An aspartate is the odd one out on this patch of the target. Around it, helices present a run of phenylalanines, greasy and flat, while the aspartate offers a negative charge and a place to hydrogen-bond. A binder here has to cover the grease without wasting the acid. The target is a GLPGLI family protein, and the binder is a nanobody, whose three variable loops (CDR1, CDR2 and CDR3) make the contacts. Everything below, structures and outcomes alike, was computed by a structure prediction model rather than measured, and real binding may differ.

Target sequence: MLRGTLYYIFFSFVISTAFYSTVYGQTKLSIDDKLLQDSIYKSNKKKVLNFSMKEFDALFFEYFEKKNDASLIMTKPQFYNYTVQIATFSDRLAALYPEQKQVAEENKARWLSESYEDYLEYKASQKK

Starting nanobody: QVQLVESGGGSVQAGGSLRLSCAASGQTSTIFKMGWFRQAPGKEREGVAALSTSSGRTYYADSVKGRFTVSLDNAKNTVYLQMNSLKPEDTALYYCAATSSFVIQLLVPSEYAYWGQGTQVTVSA

Predicted starting complex, target first:
Amino acid sequence: MLRGTLYYIFFSFVISTAFYSTVYGQTKLSIDDKLLQDSIYKSNKKKVLNFSMKEFDALFFEYFEKKNDASLIMTKPQFYNYTVQIATFSDRLAALYPEQKQVAEENKARWLSESYEDYLEYKASQKK
Amino acid sequence: QVQLVESGGGSVQAGGSLRLSCAASGQTSTIFKMGWFRQAPGKEREGVAALSTSSGRTYYADSVKGRFTVSLDNAKNTVYLQMNSLKPEDTALYYCAATSSFVIQLLVPSEYAYWGQGTQVTVSA
């Protein structure tokens, strides 16, 4: 499962219908953005590492509802507030499901690598 | 090792209803999310609905919101898709899918590791 899941996640990122995000790829995070991410991490770390699955699901589903809402563009702080908390929860998932630890660590890195500029390009390409 | 078996497909007139079932078996304790996908002839497979197995939260594609309802019966390891107010454009092969807690997107087929064989839904005008 872990090997198959790893290939699926990597492969799906390459061939996803979010082609723009895949081709655009990894816009480097600015120093200011990394500092904002670090601030959000420090502010939320204790809370997120104690999330139940229900609390995490609420955050996770809310993010996708907002990301895919054509009438809404999140601000940079709002966007990173979601992605940094989701990334932080991956540490808890790794602890709870040791057999999936490597995939959790890779997903954490993917969540932290998505820049606000990547998000804006996604919104422009999706229109809805 | 998870097996998914869909049932409940069929033919119905526009405006009608169908209820699809997806029975999960095997190592189902690793499943964090389940979803319904569909593929019409000549089109790409698309996400219809997703459900968290831990909280019961749901998410729907805009094209089905308000008409379709996904639900889970944990005692039976079965997810359902209630489809109301069906339209001819809902005609498709419907798939149940399941995945671990590591999805990046809710309604993207490549995020799901386990798939059923599909059940046909045909909606006539």
């Amino acid at each position: 499962m872990l090997r198959g899941t790893l290939y699926y996640i990597f492969f799906s990122f390459v061939i996803s219908t979010a082609f723009y995000s895949t081709v655009y790829g990894q816009t480097k995070l600015s120093i200011d953005d990394k500092l904002l991410q670090d601030s959000i991490y420090k502010s939320n770390k204790k809370k997120v590492l104690n999330f139940s699955m229900k609390e995490f699901d609420a955050l996770f589903f809310e993010y996708f509802e907002k990301k895919n809402d054509a009438s809404l563009i999140m601000t940079k702080p709002q966007f990173y507030n979601y992605t940094v908390q989701i990334a932080t929860f991956s540490d808890r998932l790794a602890a709870l499901y040791p057999e999936q630890k490597q995939v959790a660590e890779e997903n954490k890195a993917r969540w932290l690598s998505e820049s606000y500029e990547d998000y804006l390009e996604y919104k422009a390409s999706q229109k809805k | 090792q998870v097996q998914l078996v869909e049932s409940g497909g069929g033919s119905v007139q526009a405006g009608g209803s169908l209820r699809l079932s997806c029975a999960a078996s095997g190592q189902t304790s690793t499943i964090f999310k389940m979803g319904w996908f569909r593929q019409a002839p000549g089109k790409e497979r698309e996400g219809v609905a997703a459900l968290s197995t831990s909280s019961g939260r749901t998410y729907y594609a805009d094209s089905v919101k308000g008409r379709f309802t996904v639900s889970l019966d944990n005692a039976k390891n079965t997810v359902y898709l209630q489809m109301n107010s069906l339209k001819p454009e809902d005609t498709a092969l419907y798939y149940c899918a399941a995945t671990s807690s590591f999805v990046i997107q809710l309604l993207v087929p490549s995020e799901y590791a386990y798939w059923g064989q599909g059940t046909q839904v045909t909606v006539s005008a």

Numbering runs sequentially along each chain. The target's acid is Asp57, and its nearest greasy neighbors are Phe60 and Phe61, with Phe64 further along. In the starting model, the binder's CDR2 serines 52, 54 and 55 all hydrogen-bonded to Asp57, and Arg57 of the binder formed a salt bridge with target Glu65. CDR3 supplied most of the grease, with Leu106 lying against all three phenylalanines. Each round below changed the best design so far, the incumbent.

The first round made p.Phe102Leu in CDR3. The binder's Phe102 had rested against Leu93 and Gln100 of the target.

Predicted affinity was essentially unchanged, and the incumbent stayed. Leu102 kept Leu93 and touched Met53 and Tyr97 instead of Gln100. One greasy side chain had replaced another, which probably explains the small effect.

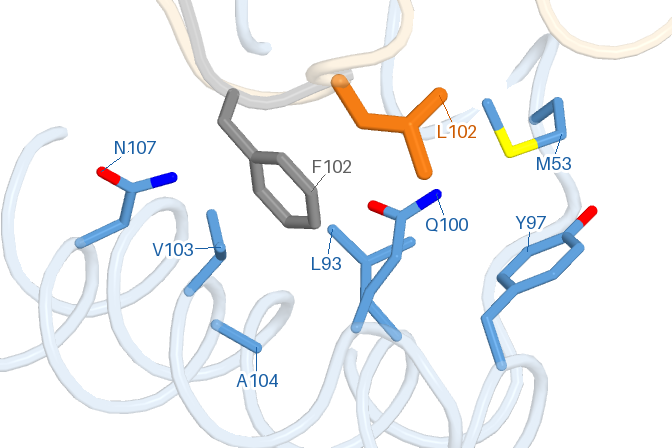
Binder substitution p.Phe102Leu near target Met53, Leu93, Tyr97 and Gln100, with the old side chain in gray, the new one in orange and target residues in blue. In every panel, a dashed line is a polar contact in that particular model; the text counts only contacts that most of the models share.

Next came a pair, p.Ser52Glu in CDR2 and p.Phe102Tyr in CDR3. Ser52 had hydrogen-bonded to Asp57 and touched Phe61, while Phe102 had its contacts with Leu93 and Gln100.

The pair was predicted to weaken binding severely, so it was dropped. The model could not place either new side chain with confidence. A likely contributor is charge: Glu52 would bring a second negative group toward Asp57. The tyrosine's share cannot be separated out.

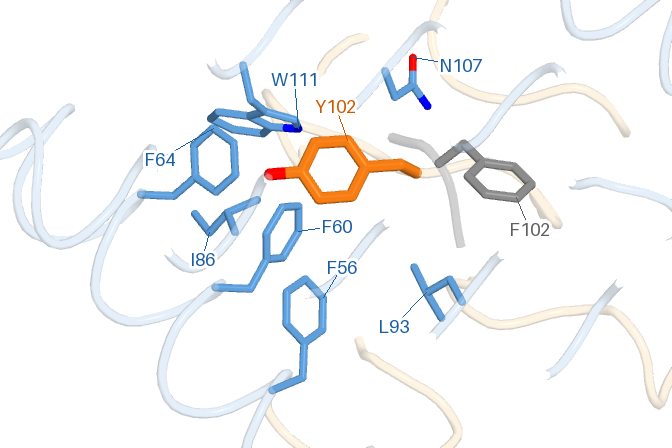
Binder substitution p.Phe102Tyr laid onto the earlier design's pose, near target Phe56, Phe60, Leu93 and Trp111.

The following round tested p.Lys33Ala in CDR1. Lys33 had lain along Phe60 and Phe61, using the greasy stretch of its side chain.

The substitution was expected to reduce affinity, and the incumbent held. Ala33 had no reliably modelled position. Alanine is much shorter than lysine, so it probably offered too little surface to cover the two phenylalanines.

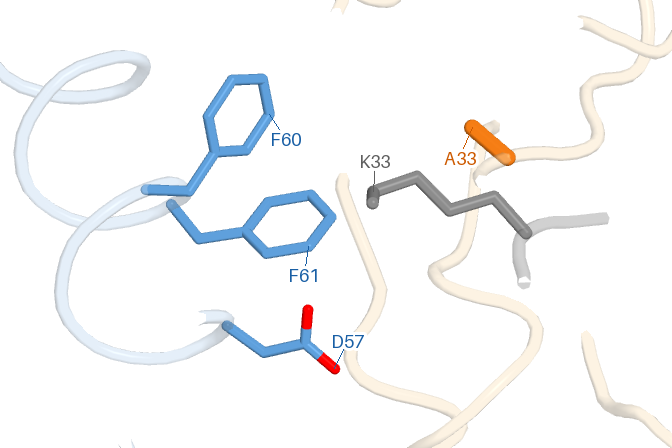
Binder substitution p.Lys33Ala near target Asp57, Phe60 and Phe61.

Then p.Leu106Lys was tried in CDR3, at the leucine that touched Phe60, Phe61 and Phe64.

The modelled interface deteriorated sharply, and the change was not kept. Lys106 could not be placed confidently. The probable reason is polarity: a charged amine is a poor match for a pocket walled by three phenylalanines.

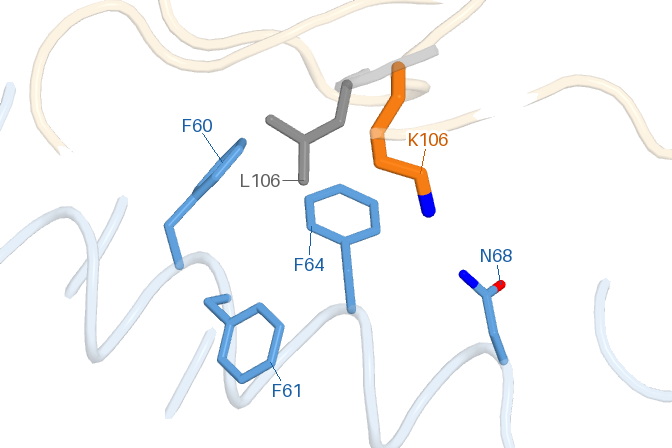
Binder substitution p.Leu106Lys near target Phe60, Phe61, Phe64 and Asn68.

Another pair followed, p.Lys33Ala again, now with p.Ser54Thr in CDR2. Lys33 still covered Phe60 and Phe61, and Ser54 hydrogen-bonded to Asp57.

Predicted affinity decreased by a large margin, more than with p.Lys33Ala alone, and the incumbent remained. Neither new residue had a dependable pose. The comparison suggests that Thr54 added to the harm, perhaps because its extra methyl group crowded a spot that suited serine.

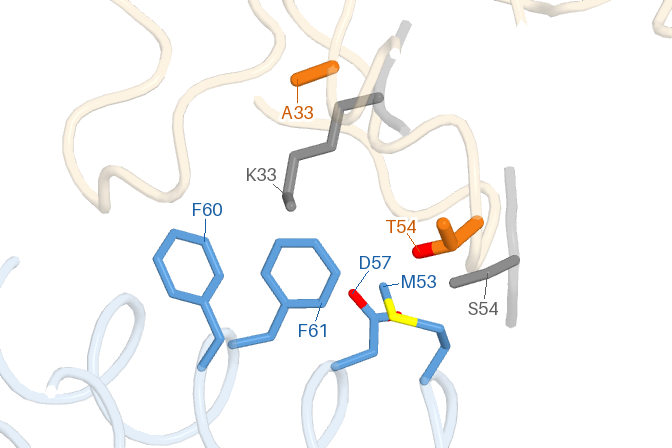
Binder substitutions p.Ser54Thr and p.Lys33Ala near target Met53, Asp57, Phe60 and Phe61.

The next round combined p.Lys33Tyr in CDR1 with p.Ile104Leu in CDR3. Lys33 had its two phenylalanine contacts, while Ile104 made only slight contact with Phe64.

This pair was predicted to strengthen binding and became the new incumbent. Tyr33 stayed on Phe60 and Phe61 and gained a hydrogen bond to Asp57; Leu104 settled against Arg110 and Trp111. Tyrosine plausibly suits this spot because it is both aromatic and able to hydrogen-bond, though the round did not test the two changes apart.

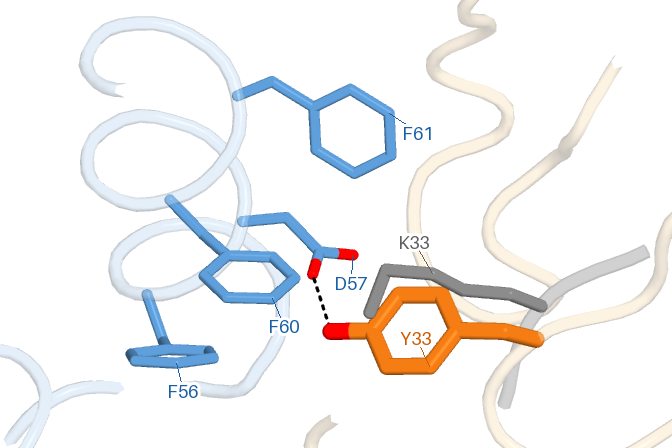
Binder substitution p.Lys33Tyr near target Phe56, Asp57, Phe60 and Phe61.

On that new background, CDR3 received p.Phe102Tyr and p.Leu106Phe. Phe102 now touched Leu93, and Leu106 still covered Phe60, Phe61 and Phe64.

The modelled interface deteriorated, and the incumbent was retained. On paper the contacts looked good: Tyr102 reached Phe56, Leu93 and Asn107 and hydrogen-bonded to Ser90, while Phe106 kept all three phenylalanines. The contacts therefore do not explain the decline, and either substitution could be responsible.

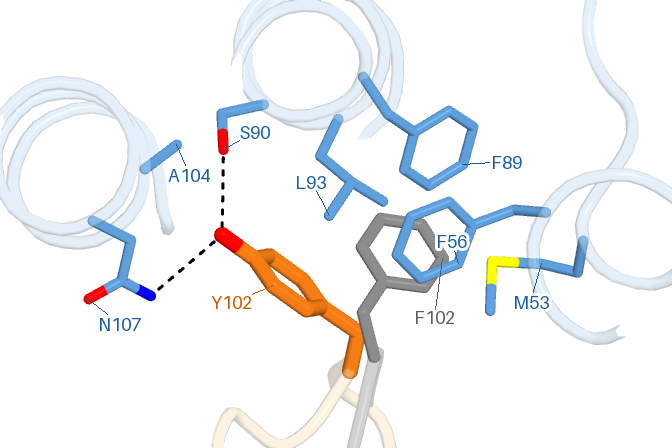
Binder substitution p.Phe102Tyr near target Phe56, Ser90, Leu93 and Asn107.

The next substitution was p.Leu104Gly, at the CDR3 leucine lying against Arg110 and Trp111.

Predicted affinity barely moved, so the incumbent stayed in place. Gly104 made only marginal contact with Phe64, Arg110 and Trp111, as expected without a side chain. Elsewhere, the backbone of binder Ser100 picked up a hydrogen bond to Gln100 of the target, which may have offset the loss.

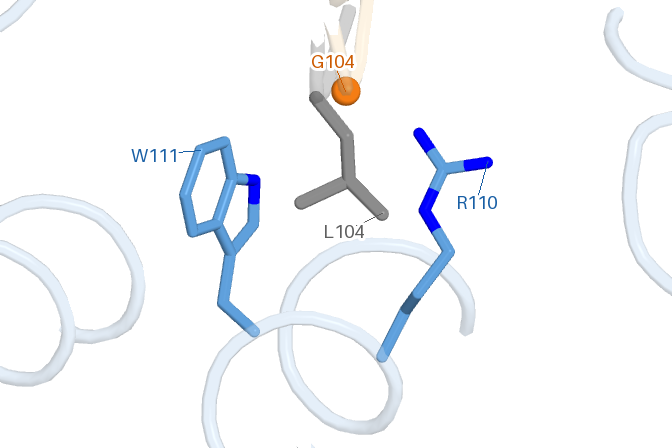
Binder substitution p.Leu104Gly, with the old binder laid onto the new pose, near target Arg110 and Trp111.

CDR2 was next, with p.Ser55Asp. Ser55 had touched Lys54 and Asp57 and hydrogen-bonded to the latter.

The effect was expected to be neutral, and the substitution was not carried forward. Asp55 stayed against Lys54, an opposite charge, but also sat near Asp57, a like charge. Those two influences may roughly have cancelled. Small gains appeared in CDR3 too: a Ser100 backbone hydrogen bond to Gln100, and contact between Phe102 and target Phe56.

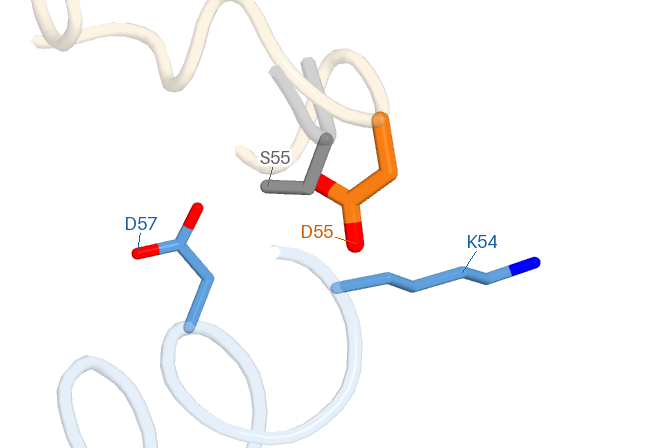
Binder substitution p.Ser55Asp near target Lys54 and Asp57.

The following round joined p.Arg57Tyr in CDR2 to p.Val103Trp in CDR3. Arg57 had touched Phe61 and held the salt bridge with Glu65; Val103 had rested on Phe60.

Together they left predicted affinity about level, and the incumbent continued. Tyr57 gave up the salt bridge but touched Asp57, Ala58 and Phe61, while Trp103 moved onto Asn107 and Arg110. New aromatic contact may have made up for the lost charge pair, but the two effects cannot be told apart.

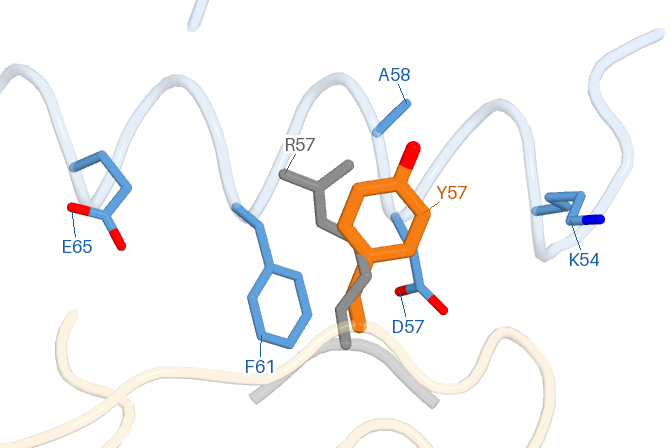
Binder substitution p.Arg57Tyr near target Asp57, Ala58, Phe61 and Glu65.

Two asparagines came next, p.Phe32Asn in CDR1 and p.Leu104Asn in CDR3. Phe32 had touched Tyr97, and Leu104 had Arg110 and Trp111.

The pair was predicted to weaken binding and was set aside. Asn32 held no steady contact with the target. Asn104 fared better on paper, touching Asn107, Arg110 and Trp111 and hydrogen-bonding to Trp111. Losing the aromatic ring at position 32 is the likelier cause, but the round did not isolate it.

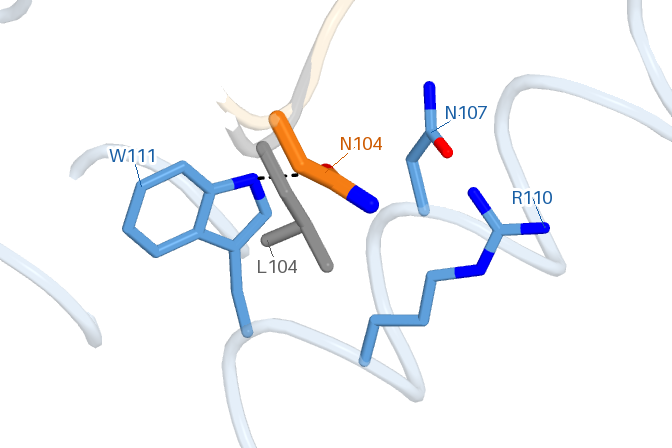
Binder substitution p.Leu104Asn near target Asn107, Arg110 and Trp111.

A single CDR3 substitution followed, p.Val103Met, where Val103 rested on Phe60.

Predicted affinity increased greatly, and this design became the incumbent. Oddly, Met103 itself only grazed Phe60, Phe64 and Trp111. The visible gains were in CDR1, where Thr30 touched and hydrogen-bonded to Gln100, and Phe32 reached Leu93. Those contacts may have helped, but they do not fully account for so large a change.

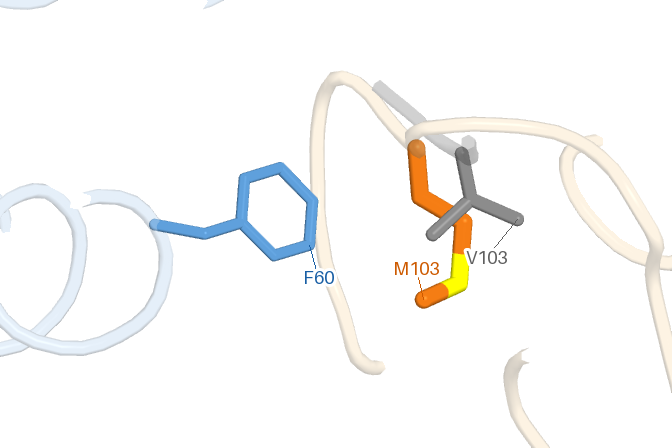
Binder substitution p.Val103Met near target Phe60.

The next pair put larger aromatics near the acid, p.Tyr33Trp in CDR1 and p.Ser54Tyr in CDR2. Tyr33 had hydrogen-bonded to Asp57 and covered Phe60 and Phe61; Ser54 had touched Met53 and also hydrogen-bonded to Asp57.

The modelled interface deteriorated badly, and the incumbent was kept. Trp33 still covered both phenylalanines and Tyr54 still touched Met53, but neither bonded to Asp57. Leaving the acid with fewer partners probably contributed. Thr30 also lost its hydrogen bond to Gln100, Phe32 its contact with Tyr97, and Ser52 its contact with Phe61.

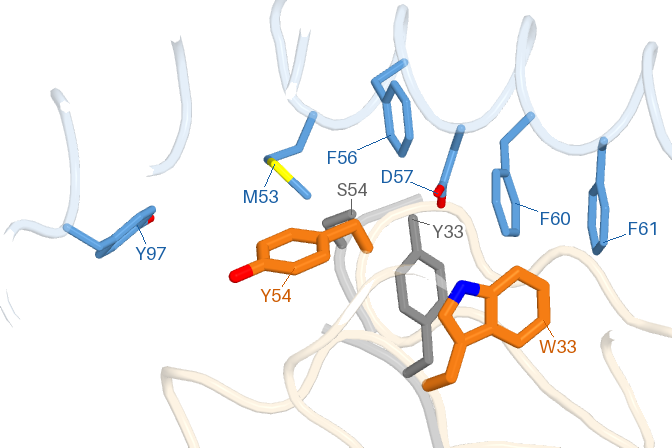
Binder substitutions p.Tyr33Trp and p.Ser54Tyr near target Met53, Asp57, Phe60 and Phe61.

Then came p.Ser29Val in CDR1 with p.Phe102Val in CDR3. Ser29 had brushed Tyr97. Phe102 had touched Phe56, Phe60, Phe89 and Leu93, with its backbone hydrogen-bonded to Trp111.

The pair was expected to enhance affinity and became the incumbent. Val102 kept Phe56 and Phe60, gave up Phe89 and Leu93, and touched Asn107; its backbone now bonded to both Asn107 and Trp111. Ser101 also hydrogen-bonded to Asn107, while Ser54 lost its bond to Asp57. Val29 only brushed Gln100. The smaller side chain at 102 may have let the loop sit closer, but the contacts do not settle it.

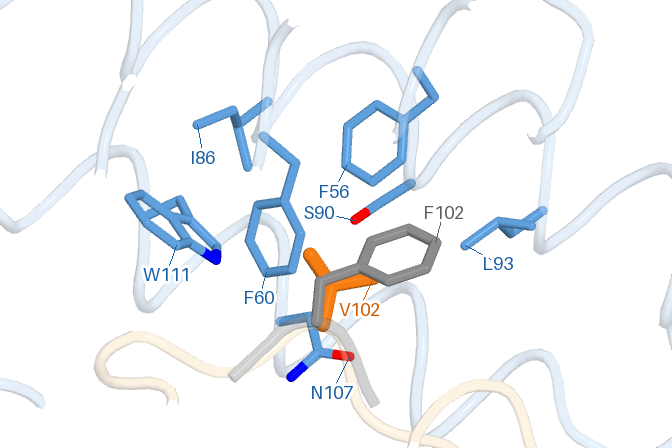
Binder substitution p.Phe102Val near target Phe56, Phe60, Leu93, Asn107 and Trp111.

Another round changed the same stretch of CDR3, with p.Val102Gln and p.Met103Val. Val102 had the contacts just described, and Met103 only grazed Phe60, Phe64 and Trp111.

Predicted affinity fell steeply, and the incumbent stood. Gln102 hydrogen-bonded to Ser90 and touched Leu93, but lost Phe56 and Phe60; Val103 returned to Phe60. A polar side chain probably suits the greasy surface near 102 poorly, yet undoing the methionine may have cost just as much.

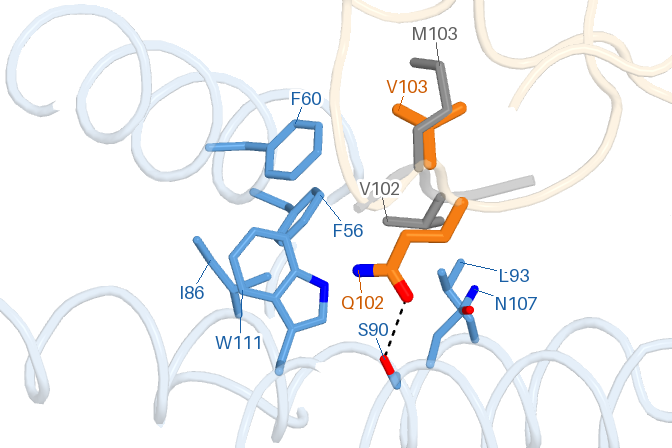
Binder substitutions p.Val102Gln and p.Met103Val, with the old binder laid onto the new pose, near target Phe56, Phe60, Ser90, Leu93 and Asn107.

That last incumbent was the overall best, with predicted affinity far above the start. It carried p.Ser29Val, p.Lys33Tyr, p.Phe102Val, p.Val103Met and p.Ile104Leu.

Final nanobody: QVQLVESGGGSVQAGGSLRLSCAASGQTVTIFYMGWFRQAPGKEREGVAALSTSSGRTYYADSVKGRFTVSLDNAKNTVYLQMNSLKPEDTALYYCAATSSVMLQLLVPSEYAYWGQGTQVTVSA

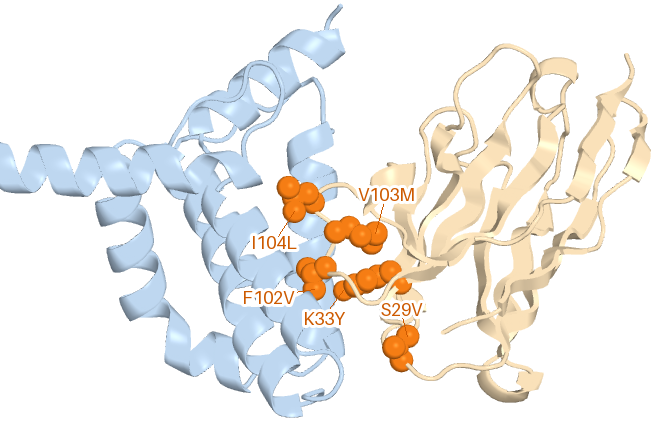
The whole final complex, with the target in pale blue, the binder in pale orange and the side chains that differ from the start as orange spheres.

What the predictions favored was a greasy binder surface with a few well-placed polar groups. At binder position 106, leucine against Phe60, Phe61 and Phe64 looked best: lysine was very costly, and phenylalanine came with a decline, though in a pair. Position 33 favored a side chain that covers Phe60 and Phe61 and also bonds to Asp57, as tyrosine did. Alanine was too little, and tryptophan belonged to a pair that did badly.

Around Asp57, the small serines at 52, 54 and 55 appeared worth keeping. Aspartate at 55 was tolerated, but glutamate at 52 and threonine or tyrosine at 54 all appeared in pairs with large predicted losses. The advice is to give the acid hydrogen-bonding partners and to be wary of bulk or added negative charge beside it.

In CDR3, position 102 favored a modest greasy side chain. Leucine matched phenylalanine early on, valine was part of a later gain, and tyrosine and glutamine appeared only in losing pairs. Methionine at 103 had the clearest support of any single change, even though its own contacts were slight. Position 104 was forgiving, since glycine cost almost nothing. An aromatic at 32, near Tyr97, seemed worth preserving, and the salt bridge from Arg57 to Glu65 looked helpful but perhaps replaceable. Where substitutions were tested only in pairs, these lessons are leads to test one at a time.